Changing a nanobody against an ArsR family regulator

The target is a DNA-binding transcriptional regulator of the ArsR family, from Actinomycetes, possibly a single domain of it: MATLWALAPSLDATALRSLFGASRAALLGFLGEPLPTVELARRLKVAPSAVSQHLRVLYATGLVTRARGGRHVLYRRSRLGDQLVV

The starting nanobody, numbered sequentially along its chain, is: QVQLVESGGGSVQAGGSLRLSCAASGSISSFLATGWYRQAPGKQRELVAAIFRGGITDYADFVKGRFTISRDNAKNTVYLQMNSLKPEDTAVYYCKALLLISRTTYRLGDYWGQGTQVTVSS

This is the structural model for those sequences.
Amino acid sequence: MATLWALAPSLDATALRSLFGASRAALLGFLGEPLPTVELARRLKVAPSAVSQHLRVLYATGLVTRARGGRHVLYRRSRLGDQLVV
Amino acid sequence: QVQLVESGGGSVQAGGSLRLSCAASGSISSFLATGWYRQAPGKQRELVAAIFRGGITDYADFVKGRFTISRDNAKNTVYLQMNSLKPEDTAVYYCKALLLISRTTYRLGDYWGQGTQVTVSS
């Protein structure tokens, strides 16, 4: 079953998926709170390296930020990312 | 309104090269992403390549290193360099862009070009 936001997709979610893809759109959905790569990989059921590649695009585009949270780098939606995930 | 105009299509023999251009009426430095789709007769549009704000690129698996997407912000143009073309690359190629319509409401707009025909003969 898709996530709740996928059951009632906004116009921006469809546009976002058209070039960023479903995995990156899903990552943006998860990143309302700070999360490390390993947790994101667990939720997507893929290797952490695949998540890191997706996060590189999202970070370079300005849709996520990152910070150190203890031993781990934590990712979270930026202000721009928050506005696009409705 | 943003307009996207593709050019550079045409006919080539298999193994040949073409460079597609997508000229934008607005500044492409403000786009979140720009990409190329293609559609062969009787088939659905499929993503070929994308370039994201920040410069990172993605390619569909069928590209297999034959195509390169790039952009020139000064010319407001995104390019698709297509090498080692095959008959199965025959399609109409469309440019697509995602950009913010409003910085205060953060609404996305997606815009398509009119398409340019690529024909690869054996």

All structures here are computed rather than measured, so every effect on binding is a prediction.

What does R53K/L108P do to the starting design? The binder's R53, in CDR2, hydrogen-bonds with target T61. L108, in CDR3, contacts target A15, L16 and L84, and its backbone hydrogen-bonds to D12.

Prediction: The pair is predicted to be harmless, and the starting design remains the current lead. The pose shifts: K53 touches T61 without the hydrogen bonds, P108 meets target P9 instead, and binder Y106 leaves target Q83. The contacts do not explain why these losses cost so little.

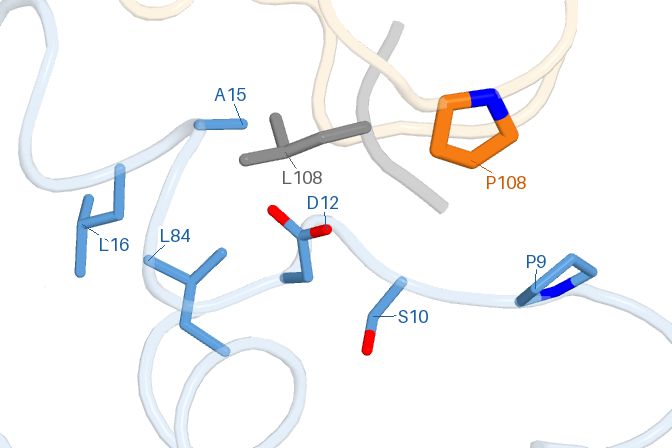
L108P near target P9, D12, A15, L16 and L84, with the old side chain gray, the new one orange and target residues blue. These views use one predicted model apiece and draw its polar contacts as dashes; a bond that most other predictions lack is treated as absent in the text.

What about G109R, at a CDR3 glycine with no steady target contact?

Prediction: Predicted affinity falls sharply, and the model cannot place the binder reliably. Glycine allows backbone angles that other residues resist, so the loop may need it for its shape.

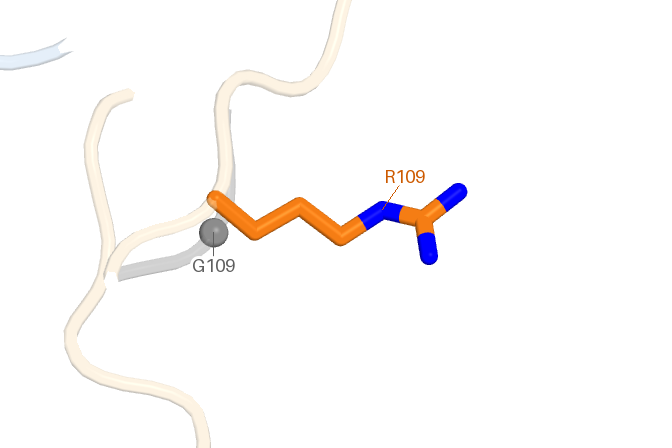
G109R overlaid on the earlier pose, with no target residue near enough to draw.

How does G54Q fare, where the CDR2 glycine just grazes target A60?

Prediction: It comes out far behind in the prediction, with no dependable pose. Glutamine may crowd the target helix or strain the CDR2 turn.

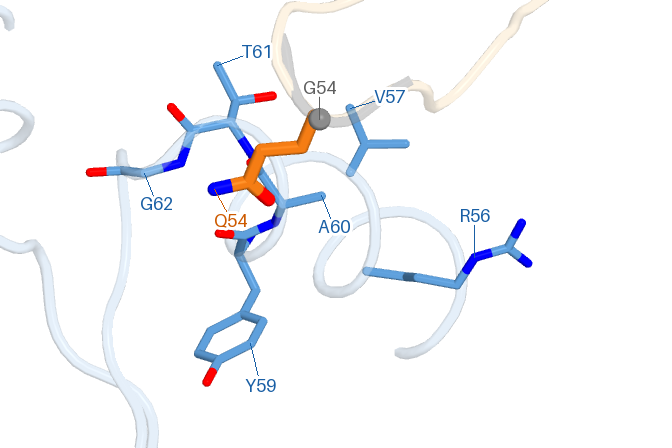
G54Q overlaid on the earlier pose, near target R56, V57, A60 and T61.

What happens with L98W? This CDR3 leucine sits against target A15, L19 and F20.

Prediction: The change is predicted to diminish binding greatly, and the binder's placement becomes uncertain. The hydrophobic patch probably suits leucine's shape and cannot take a broad, rigid ring system.

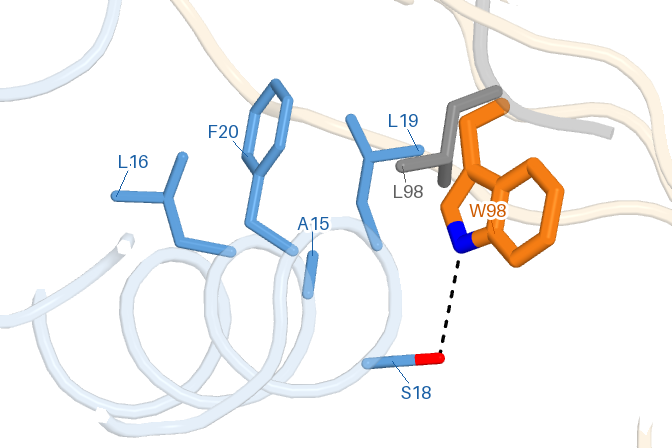
L98W beside target A15, L16, S18, L19 and F20.

What follows from F52M, where the CDR2 phenylalanine lies against target L19, F20 and V57?

Prediction: Predicted affinity decreases steeply, and no convincing complex emerges. Methionine is also hydrophobic, but its flexible chain likely cannot replace a flat ring next to target F20.

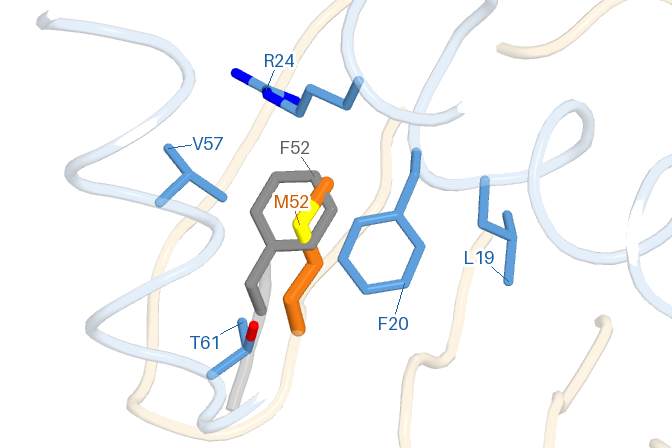
F52M among target L19, F20, R24, V57 and T61.

What does D58R do, given that this CDR2 aspartate forms a salt bridge with target R24?

Prediction: It is predicted to be very harmful, leaving the pose unresolved. The likely cause is the loss of the salt bridge, perhaps worsened by two positive charges facing each other.

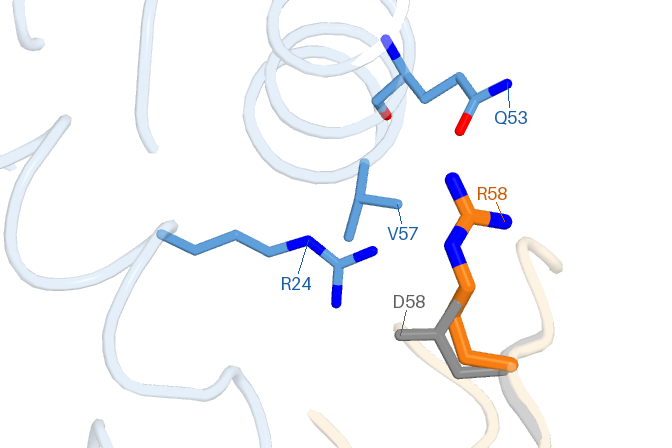
D58R overlaid on the earlier pose, near target R24, Q53 and V57.

And D58W, which gives target R24 an aromatic neighbor in place of the same aspartate?

Prediction: This too comes out far behind in the prediction, without a trustworthy pose. Tryptophan brings no charge repulsion, so the missing acid, or the extra bulk, may explain both results.

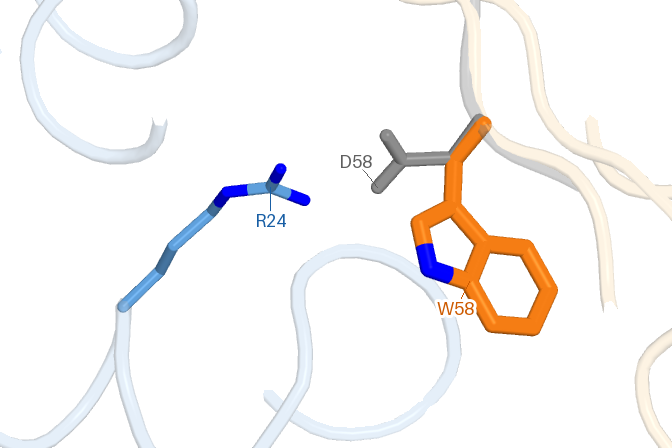
D58W overlaid on the earlier pose, beside target R24.

What is the effect of D110F, at a CDR3 aspartate that rests against target A15?

Prediction: Predicted affinity rises sharply, and this design becomes the current lead. F110 contacts both A15 and L16, a nonpolar surface that plausibly suits a ring better than a charge. The pose shifts too. The binder's framework Y37 trades its hydrogen bond to the target's S18 backbone for bonds to S18 and the L19 backbone, and L98 reaches target L84. Meanwhile F52 leaves target L19, and R53 loses a hydrogen bond to the T61 backbone.

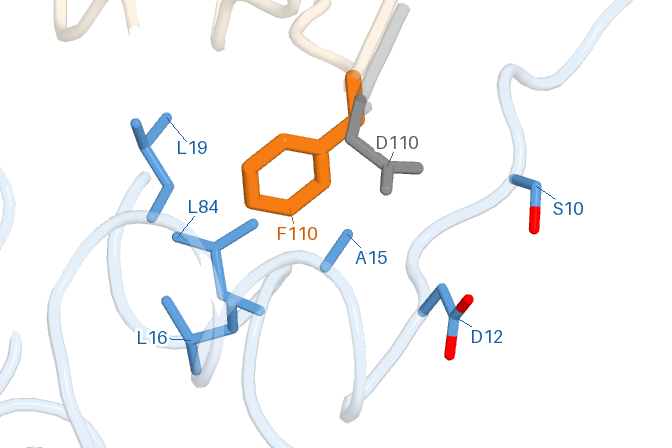
D110F near target D12, A15, L16, L19 and L84, with the old binder overlaid on the new pose.

With F110 in place, what does R107V do? This CDR3 arginine has no lasting contact with the target.

Prediction: Predicted affinity is essentially unchanged, and the change is not kept. V107 makes no steady contact either, which probably explains the tolerance. Elsewhere, binder Y37 and R53 gain hydrogen bonds to the target's backbone and L108 leaves target Q83, with no net benefit.

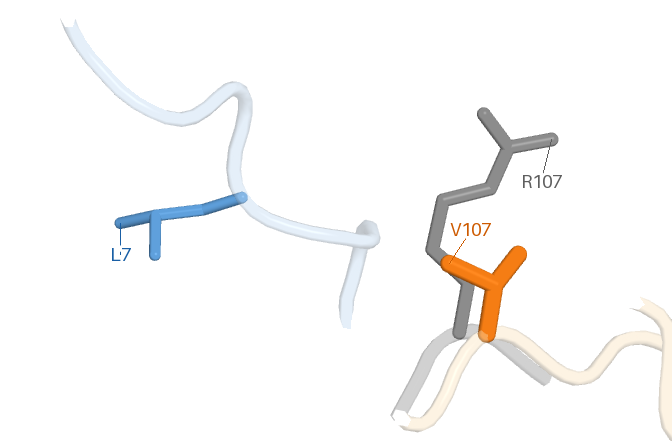
R107V near target L7.

How does I56F/S102D compare? In the current lead, I56 of CDR2 touches target R56 and V57, while S102 of CDR3 has no regular partner.

Prediction: The pair is predicted to boost binding and becomes the current lead. F56 keeps R56 and V57 and also reaches A60, whereas D102 stays off the target. Broader coverage of the helix by the ring is a plausible reason, but the two changes come together, so neither can take the credit alone.

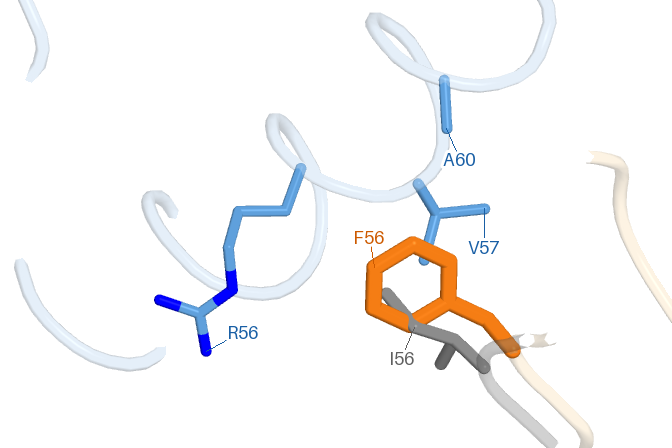
I56F beside target R56, V57 and A60.

What about L98V, now that this CDR3 leucine contacts target F20 and L84?

Prediction: Predicted affinity drops a long way, and the model finds no reliable arrangement. Valine is probably too short to span the patch. Taken with L98W, this suggests that the site needs a close fit as well as hydrophobicity.

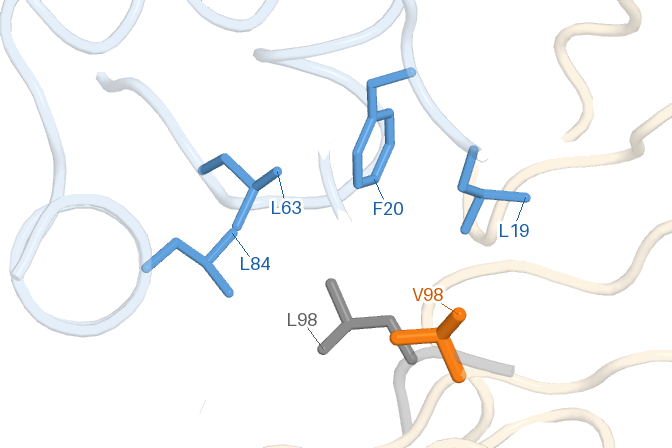
L98V among target L19, F20, L63 and L84.

What does T34P do, at a CDR1 threonine that only brushes target L19?

Prediction: It is predicted to be severely harmful, with the binding mode left in doubt. So light a contact hardly explains this. Proline lacks a backbone NH and may distort the strand next to binder A33, which touches target L19 and F20.

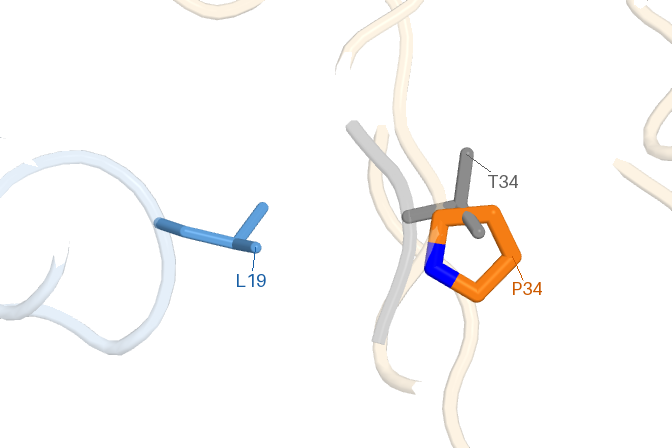
T34P overlaid on the earlier pose, near target L19.

How do D58W/L98W fare together in the current lead, where D58 pairs with target R24 and L98 meets F20 and L84?

Prediction: The design comes out far behind in the prediction and has no credible pose. Each change was already damaging alone, and the lead's F110, F56 and D102 evidently do not make up for the pair.

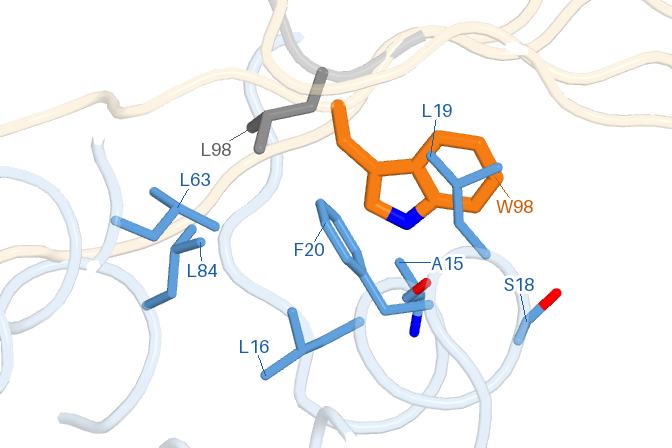
L98W overlaid on the earlier pose, near target A15, L16, L19, F20 and L84.

What comes of R53S/L98Y? R53 now simply rests on target T61, and L98 still contacts F20 and L84.

Prediction: Predicted affinity decreases drastically, and the docking is uncertain. Tyrosine is the likelier culprit, since the other replacements of L98 fare just as poorly, but this design cannot separate it from R53S.

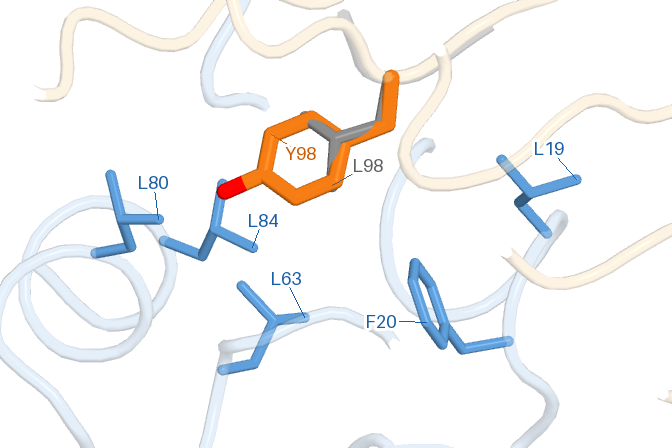
L98Y overlaid on the earlier pose, among target L19, F20, L63, L80 and L84.

What does R53L do on its own, at the CDR2 arginine touching target T61?

Prediction: It is predicted to be harmless but no better, so R53 stays. L53 keeps the contact with T61, as lysine did, suggesting that nonpolar side-chain atoms matter more here than charge.

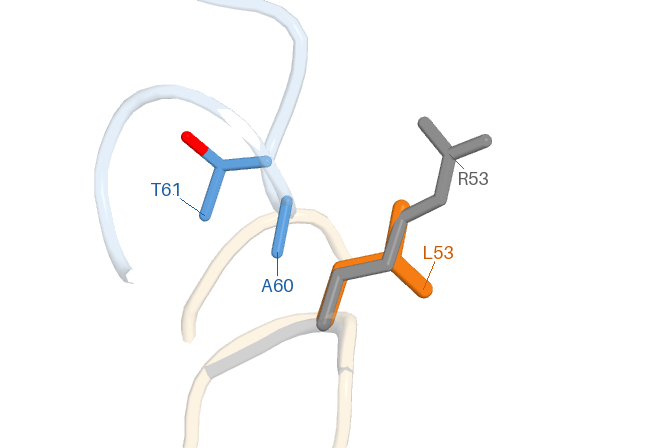
R53L beside target A60 and T61.

What happens with F56L, where the CDR2 ring covers target R56, V57 and A60?

Prediction: Predicted affinity falls, and F56 is retained. L56 keeps R56 and V57 but misses A60, and binder L100 loses target L80. This supports the idea that the ring's reach contributed to the gain from I56F/S102D.

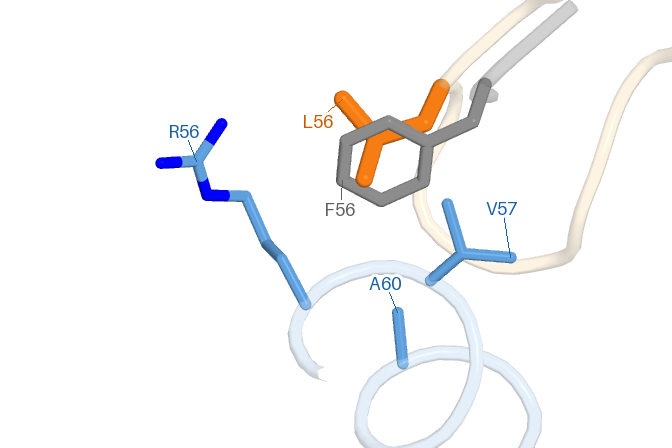
F56L beside target R56, V57 and A60.

The best design overall carries I56F/S102D/D110F. It comes out far ahead of the start in the prediction, with a confidently modeled interface: QVQLVESGGGSVQAGGSLRLSCAASGSISSFLATGWYRQAPGKQRELVAAIFRGGFTDYADFVKGRFTISRDNAKNTVYLQMNSLKPEDTAVYYCKALLLIDRTTYRLGFYWGQGTQVTVSS

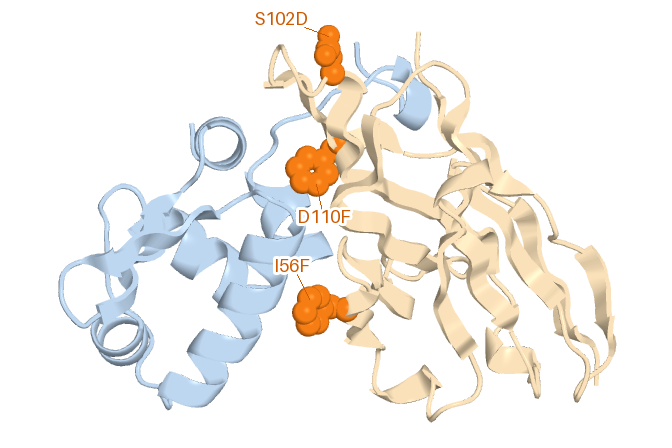
The final complex, with the target pale blue, the binder pale orange and side chains that differ from the start as orange spheres.

For this target, the predictions favor a largely hydrophobic interface with well-fitted side chains. In CDR3, they favor phenylalanine at 110 against target A15 and L16, and leucine at 98 against F20 and L84. Binder L100, Y106 and L108 extend this surface around target L80. In CDR2, they favor aromatic rings at 52, against target F20, V57 and T61, and at 56, along R56, V57 and A60. The main polar anchors are binder D58, whose acid pairs with target R24, and Y37, which hydrogen-bonds to target S18 and the L19 backbone.

Binder position 53 accepts leucine as well as arginine, and 107 accepts valine. The predictions argue against a larger or smaller residue at 98, losing the ring at 52 or 56, replacing the acid at 58 with a bulky or basic residue, putting proline at 34, and swapping the glycines at 54 and 109 for long side chains.